# Editing an antibody Fv against TonB

The surface covered by this antibody Fv lies on the energy transducer TonB from *Parashewanella hymeniacidonis*. It takes in a strand near the end of the target sequence, part of another strand, and the surrounding loops and helices. All structures and outcomes here were computed rather than measured, with effects on binding inferred from models of the complex.

Target sequence: MPINAAGKFNQYWITEKDQQNTILTLKQRNLLQKHSVKVVATYLVDSNGNVYDVKITESNGEGLFAEKVKLSLQRRVYKPAKTNPNRQPVYNRSQAEFAINKK

Starting Fv: VH: EVQLVESGGGVVQPGGSLRLSCVASGFTFSNSGMNWVRQAPGKGLEWVAFVLGNNGFDYYAESVRGRFTISRDDSKNTVFLQMDSLRPEDTAIYYCAKTRFPKFFFFDNIPLDHWGQGTLVTVSS VL: QSALTQPASVSGSPGQSITISCTGTSSDIGGYNDVSWYRQHPGEAPKAIIFDDSRRLSGISNRFSGSKFGNTASLTISGLQAEDEADYYCAAYLGFGRWLFGGGTKVTVL

Here is the predicted structure of the unmutated complex.
């Protein structure tokens, strides 16, 4: 029943709650001093706006950021967009980026 | 009310230097990424530089890399653009603009949501 | 300026709908990068109207809508009004604070 919402996610679901943990471990901070990190994940938004089935599909973070991305997405809550009165479940793809100030 | 006020524009000769300032108010400055965006007369918008608050990287458009330096003083709610080795093609109105999320970005929520009035830089021989 | 491709101008009569295209590549718009739209009235600073491909900023009329398909983003203005006469810019977020703007489109209300 879920459909792939690539490029059209905001026609189905709108972010209602998005609290991200910004605390970094020493290993994470040390890696970010070498290069920035991008993590791409896919996930399901169910008919209640909750996130499931989070999978990391790309990362240059040496596995150090996978749990943080998964937990951040799992804590998100979505509400249906006006164009989604039937609460259609969808798969989405998002990317998270991590960087620190070197100045 | 969010306000961004640029200053420091003026007329300089090619090869000269100029330092722009942008003073911010009405929001928690350290939680915002700060940008410079320019607009040459009669032309479109061109992103110039970005600096992340507190812990972030600075980034530059290729056209200004090595000549321009963005910096910020979070204690004064001020972002700067040091422009060296100026060229006639740098002539533009320079806008200060802000984004959210100074430490991390998730792609799906990062507009340039507030802009200053701009300051004019003219580089003429 | 090297830029996302927008038409130089688009015109319409009051009450009509117009659409502004913004075409890029798989490295920007097509790479799942978020698209924002900015309106600039003559002599004024730009103002954000759409972000995250299709979300309106607070206070922006529901006559403005954004969409994206493949390498092309679109801004549609329905019920065209005189105050919509302005320059419009798309921008793709390239990550890590970087933006790539379109060349701009002048909208004229006839």

HC and LC denote the binder's heavy and light chains, each numbered sequentially, and residues without a chain label belong to the target. Each design was compared with the parent, the best design up to that point.

In the starting model, LC Y93 and LC F96 met E97 on the late strand, and LC Y32 rested against R93. HC L52 covered A99 in the following loop, HC F104 lay on T22 and L24, and HC D108 formed a salt bridge with R76.

## Design 1: LC N33G and LC F96Y

The predicted outcome of LC N33G with LC F96Y was a loss of binding. In the parent, LC N33 in CDR-L1 only grazed Q95, whereas LC F96 in CDR-L3 lay against S36, V37 and E97, with a backbone hydrogen bond to E97. The variant could not be placed reliably on the target. Glycine may have loosened its loop, or the added hydroxyl may have fitted poorly, but the effects could not be separated. Neither edit was kept.

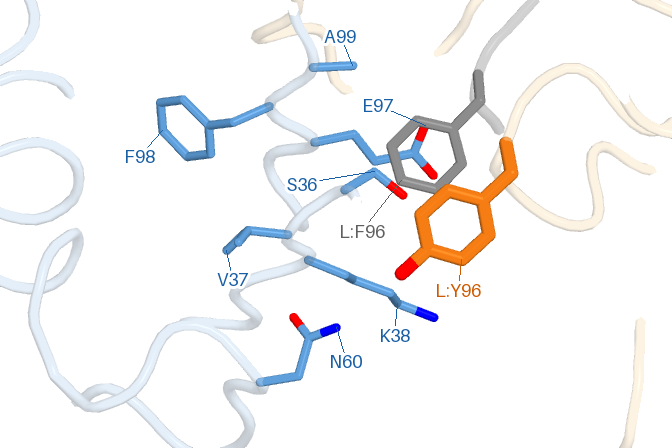
LC F96Y near S36, V37 and E97, with the old side chain in gray, the new one in orange and target residues in blue. Each close-up shows one of several predicted models, with close polar atoms joined by dashes; the text counts only contacts that most of the models share.

## Design 2: LC S54N and LC F96R

LC S54N with LC F96R presumably made the binder inferior to the parent. LC S54 in CDR-L2 had been in marginal contact with N10, and again the model gave no dependable pose. Exchanging the well-seated ring of LC F96 for a flexible, charged chain was a plausible cause, although this pair did not isolate it. Both edits were dropped.

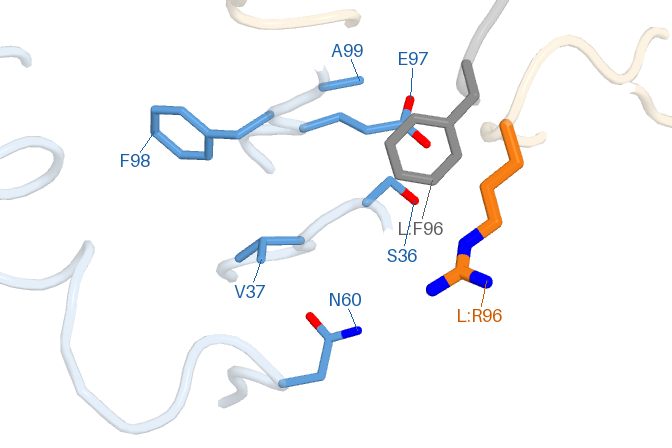
LC F96R beside S36, V37 and E97.

## Design 3: HC F107Y

The binder bearing HC F107Y was predicted to perform like the parent. In CDR-H3, phenylalanine had only brushed Q95, while tyrosine packed against Q95 and E97 and hydrogen-bonded to both. New polar contacts need not bring a net gain, since they must repay the cost of displacing water. The parent was retained.

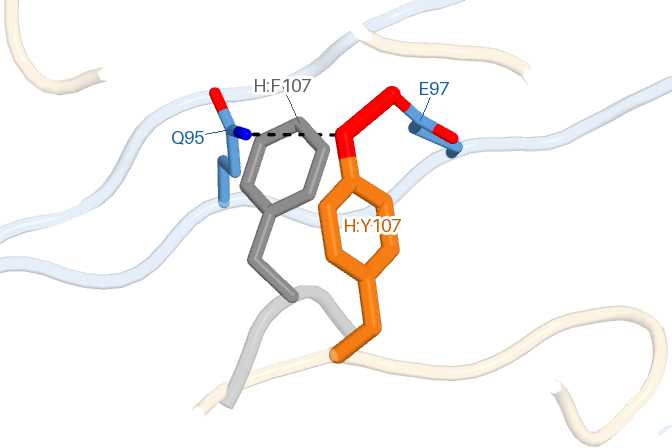
HC F107Y with Q95 and E97.

## Design 4: LC Y93I

With LC Y93I, predicted affinity held steady. The CDR-L3 tyrosine had lain against E97 and hydrogen-bonded to it, but isoleucine made no consistent contact. The binder also shifted: LC R55 moved from N10 to T15, and LC D52 gained a hydrogen bond to T15. These contacts may have offset the loss. The edit was not carried forward.

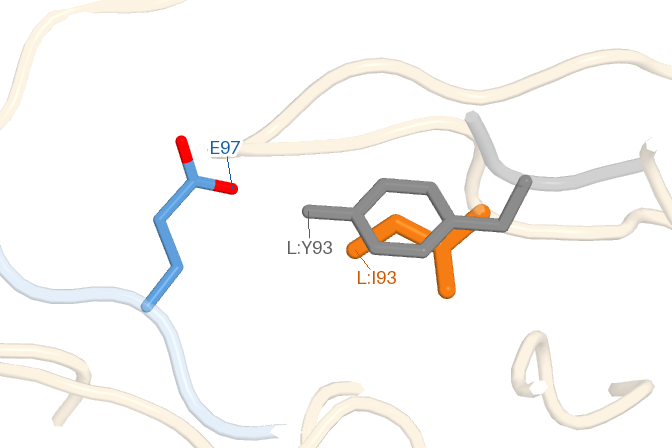
LC Y93I next to E97.

## Design 5: HC L52E and HC F106Y

The computed result of HC L52E with HC F106Y was weaker binding. HC L52 in CDR-H2 had covered A99, and HC F106 in CDR-H3 had lightly touched Q20, Q95 and A96. No trustworthy pose emerged for the variant. A carboxylate is a poor partner for an alanine methyl group, which made HC L52E a suspect, though neither edit was tested alone. The parent stayed.

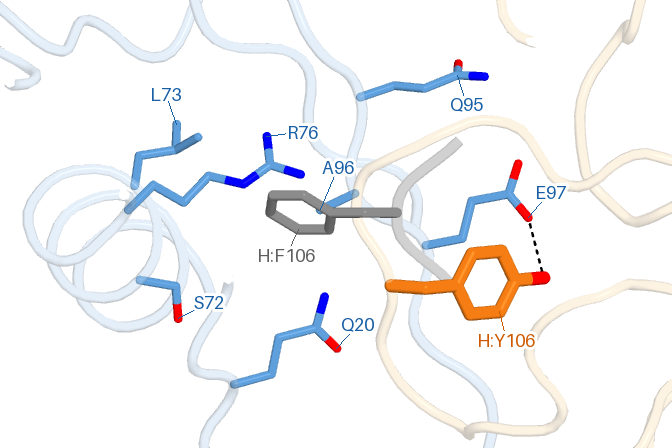
HC F106Y among Q20, L73, R76, Q95 and A96.

## Design 6: LC Y93T and LC G95N

LC Y93T with LC G95N left the binder inferior to the parent in the prediction. Both positions faced E97 from CDR-L3, the tyrosine closely and the glycine only slightly, and the variant's placement was uncertain. Because isoleucine had been tolerated at LC 93, losing the ring was an incomplete explanation. Replacing glycine may also have strained the loop. The pair was discarded.

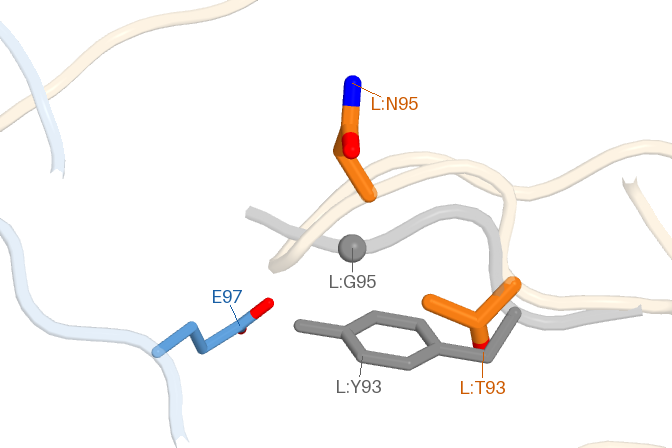
LC Y93T and LC G95N near E97, with the variant laid onto the parent's pose.

## Design 7: HC K103I and HC F106W

The binder bearing HC K103I and HC F106W outperformed the parent in the model. Within CDR-H3, lysine had hardly reached A99, whereas isoleucine packed on L24. Tryptophan turned the light contacts of HC F106 into broad packing against V69, L73, R76, S94, Q95 and A96. Meanwhile, HC F57 lost contact with K102, and HC F104 with T22.

Both new side chains reached nonpolar surface, with the large indole spanning helix and strand. That probably explained the gain, although the credit could not be divided. This design became the parent.

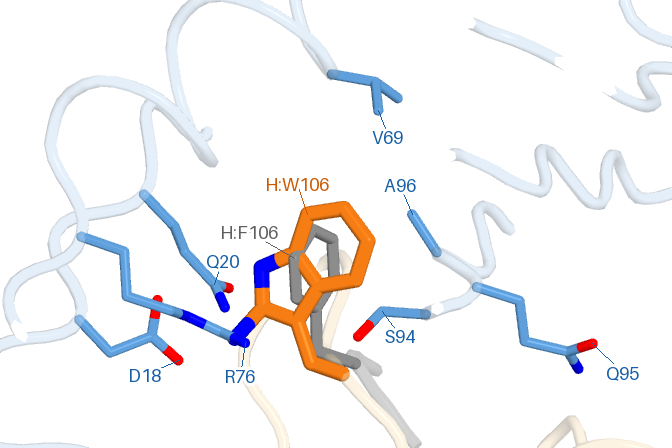
HC F106W amid Q20, V69, R76, S94, Q95 and A96.

## Design 8: LC Y32F

After LC Y32F, modelled affinity was essentially unchanged. The CDR-L1 tyrosine had rested on R93. Phenylalanine kept that contact and also met V40, S94 and Q95, while framework residue LC K68 reached G7. The hydroxyl thus seemed dispensable, but the wider packing brought no clear benefit, and the tyrosine stayed.

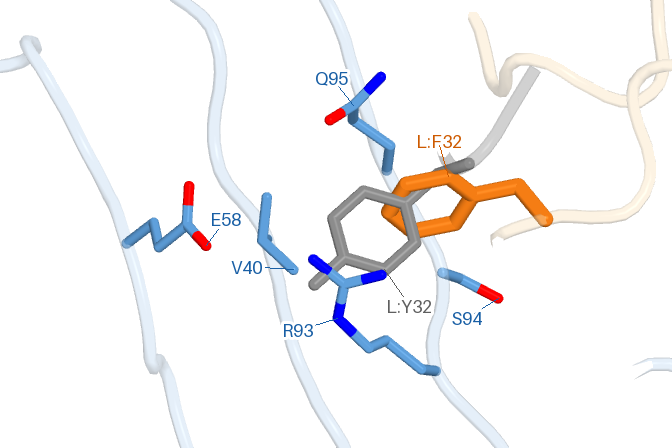
LC Y32F against V40, R93, S94 and Q95.

## Design 9: HC P102K

The expected outcome of HC P102K was a loss of binding. Proline had only skimmed Q20, and lysine found no stable partner, although LC Y32 gained packing on Q95. The contacts did not explain the decline. Proline restricts the backbone, so it may have helped hold CDR-H3 in shape. The edit was dropped.

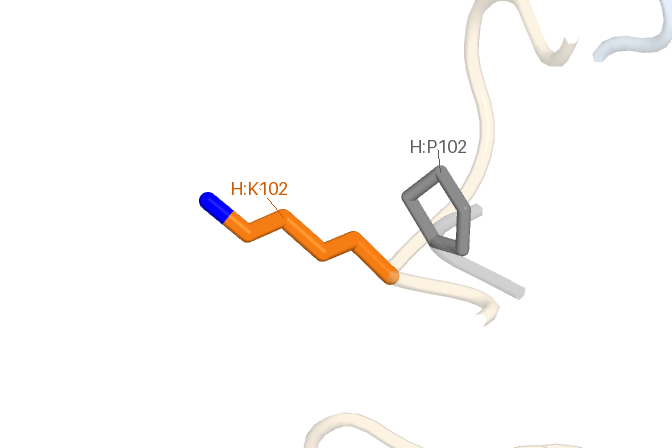
HC P102K, with the old binder laid onto the new pose and no target residue close enough to draw.

## Design 10: LC Y93R

LC Y93R presumably made the binder inferior to the parent. Arginine replaced the tyrosine's packing and hydrogen bond at E97 with a salt bridge, and HC F57 regained K102. Charge pairing was evidently not enough. Given the earlier tolerance of isoleucine, the cost may have come from desolvating and ordering arginine rather than simply from removing tyrosine. The parent was kept.

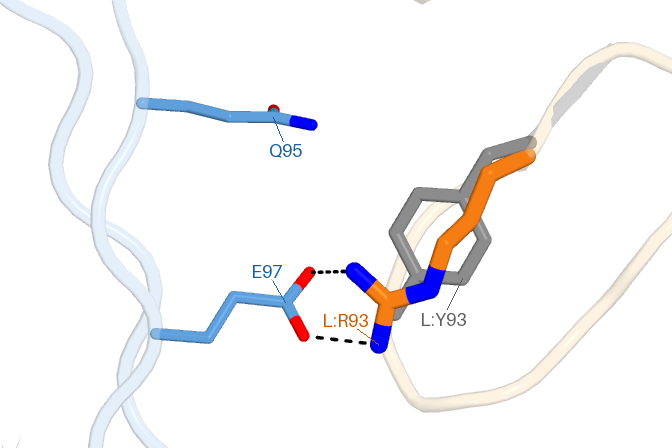
LC Y93R near Q95 and E97, with the old binder laid onto the new pose.

## Design 11: HC F107Y

The binder bearing HC F107Y, now alongside HC I103 and HC W106, was predicted to outperform the parent by a wide margin. In this parent, phenylalanine already packed on Q95 and E97. Tyrosine extended the packing to K38 and A96, hydrogen-bonded to E97, and formed a backbone-to-backbone hydrogen bond with Q95. HC F57 also recovered its contact with K102.

The same edit had made little difference in design 3. The intervening CDR-H3 edits had probably positioned the loop so that tyrosine could settle along the strand, a reminder that an edit's value depends on its neighbours. This design became the parent.

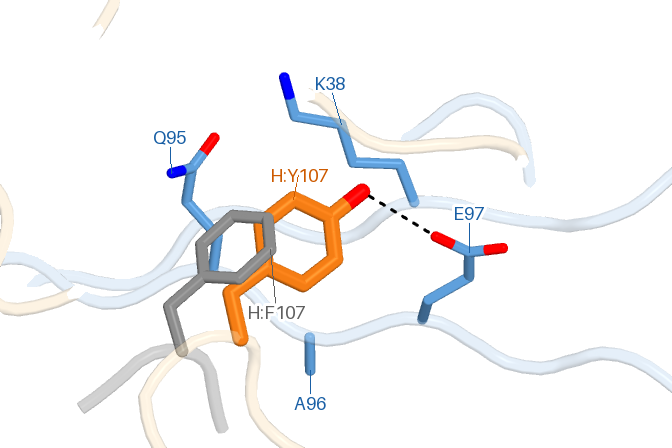
HC F107Y alongside K38, Q95, A96 and E97.

## Design 12: LC F96R

With LC F96R alone, predicted affinity fell. Arginine preserved the backbone hydrogen bond to E97 but lost the ring's packing on S36, K38 and E97, although HC F57 picked up S36. The ring's fit therefore seemed important, and a positive charge near K38 may have added a penalty. This agreed with design 2, and the edit was dropped.

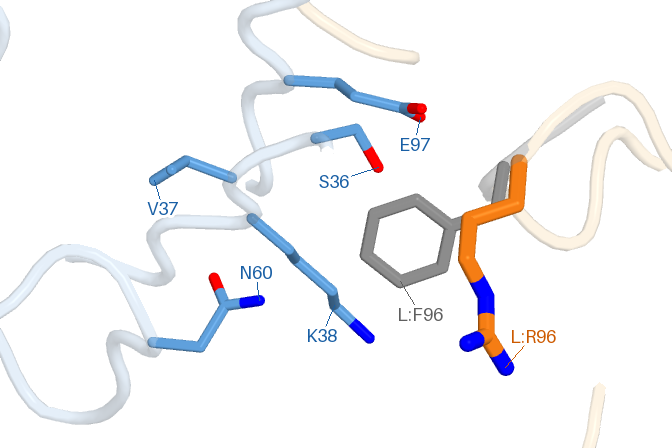
LC F96R near S36, V37, K38 and E97.

## Design 13: HC G56R and LC S54T

The predicted outcome of HC G56R with LC S54T was a large loss of binding. In CDR-H2, glycine had just touched K102, whereas arginine packed on Q33 and hydrogen-bonded to its backbone. Threonine firmed up the serine's slight contact with N10.

Elsewhere, HC L52 moved from A99 to N101, HC S32 gained a backbone hydrogen bond to N101, HC F57 left K102, and HC I103 lost a contact with T22. A bulky replacement for glycine may have disturbed this side of the interface, but its role was not isolated. Neither edit was retained.

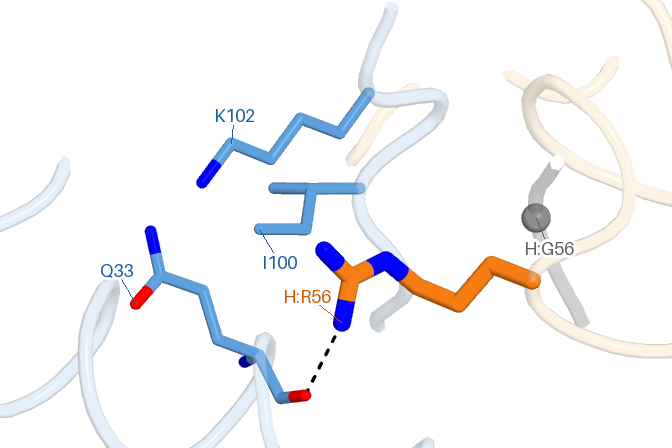
HC G56R with Q33, I100 and K102.

## Design 14: LC D53F

LC D53F made the binder inferior to the parent in the model. Aspartate and phenylalanine alike made only glancing contact with N10 from CDR-L2, so the contacts offered no explanation. The ring may simply have remained exposed with little to bury. The parent stayed.

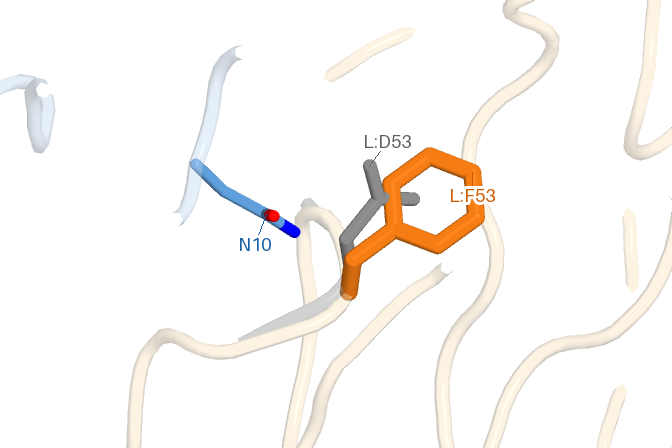
LC D53F near N10.

## Design 15: HC D108N

The binder bearing HC D108N was predicted to outperform the parent. The CDR-H3 aspartate had formed a salt bridge with R76 but also sat near the like charge of D18. Asparagine made no persistent target contact. HC W106 gained packing on Q20 and lost a hydrogen bond to S72, while LC F96 gained V37 and LC F69 lost K8. Relief of the repulsion from D18 may have outweighed the lost salt bridge. The edit was kept.

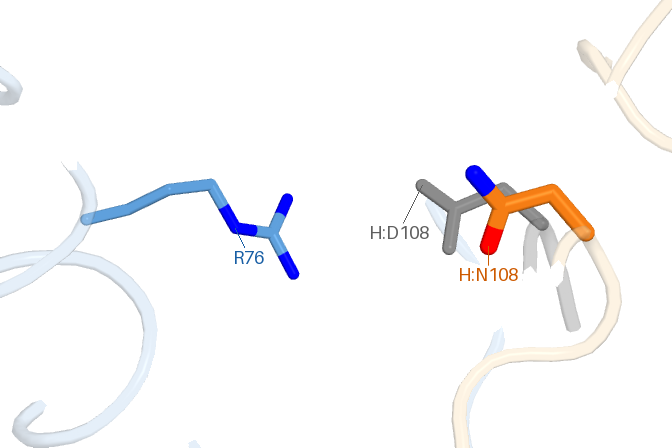
HC D108N beside R76.

## The resulting Fv

Design 15 was the best overall, combining HC K103I, HC F106W, HC F107Y and HC D108N. It was predicted to bind far better than the starting Fv, and its interface was modelled with confidence.

Final Fv: VH: EVQLVESGGGVVQPGGSLRLSCVASGFTFSNSGMNWVRQAPGKGLEWVAFVLGNNGFDYYAESVRGRFTISRDDSKNTVFLQMDSLRPEDTAIYYCAKTRFPIFFWYNNIPLDHWGQGTLVTVSS VL: QSALTQPASVSGSPGQSITISCTGTSSDIGGYNDVSWYRQHPGEAPKAIIFDDSRRLSGISNRFSGSKFGNTASLTISGLQAEDEADYYCAAYLGFGRWLFGGGTKVTVL

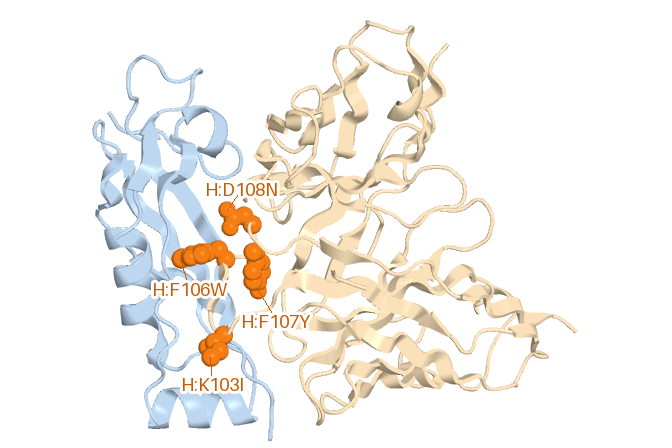
The whole final complex, with the target in pale blue, the binder in pale orange and side chains that differ from the start as orange spheres.

## What this target wants from a binder

The predictions favored a hydrophobic, aromatic CDR-H3 lying along Q95 to A99, with backbone hydrogen bonds from HC I103, HC F105 and HC Y107. Isoleucine at HC 103 covered T22, L24 and I100, while HC F104 and HC W106 bridged the strand and the helix spanning K68 to L73. With these in place, tyrosine was strongly preferred at HC 107, facing E97, and neutral asparagine was preferred to aspartate at HC 108.

Around this core, the models favored keeping phenylalanine at LC 96 and proline at HC 102. Either tyrosine or phenylalanine served at LC 32, and LC 93 tolerated isoleucine in place of tyrosine on the starting background. They disfavored arginine at LC 93 or LC 96, despite the nearby E97, and phenylalanine at LC 53. Paired edits also suggested caution over adding charge at HC 52 or replacing the glycines at HC 56 and LC 95. Overall, the predictions favored close packing along the strand over added charge pairs.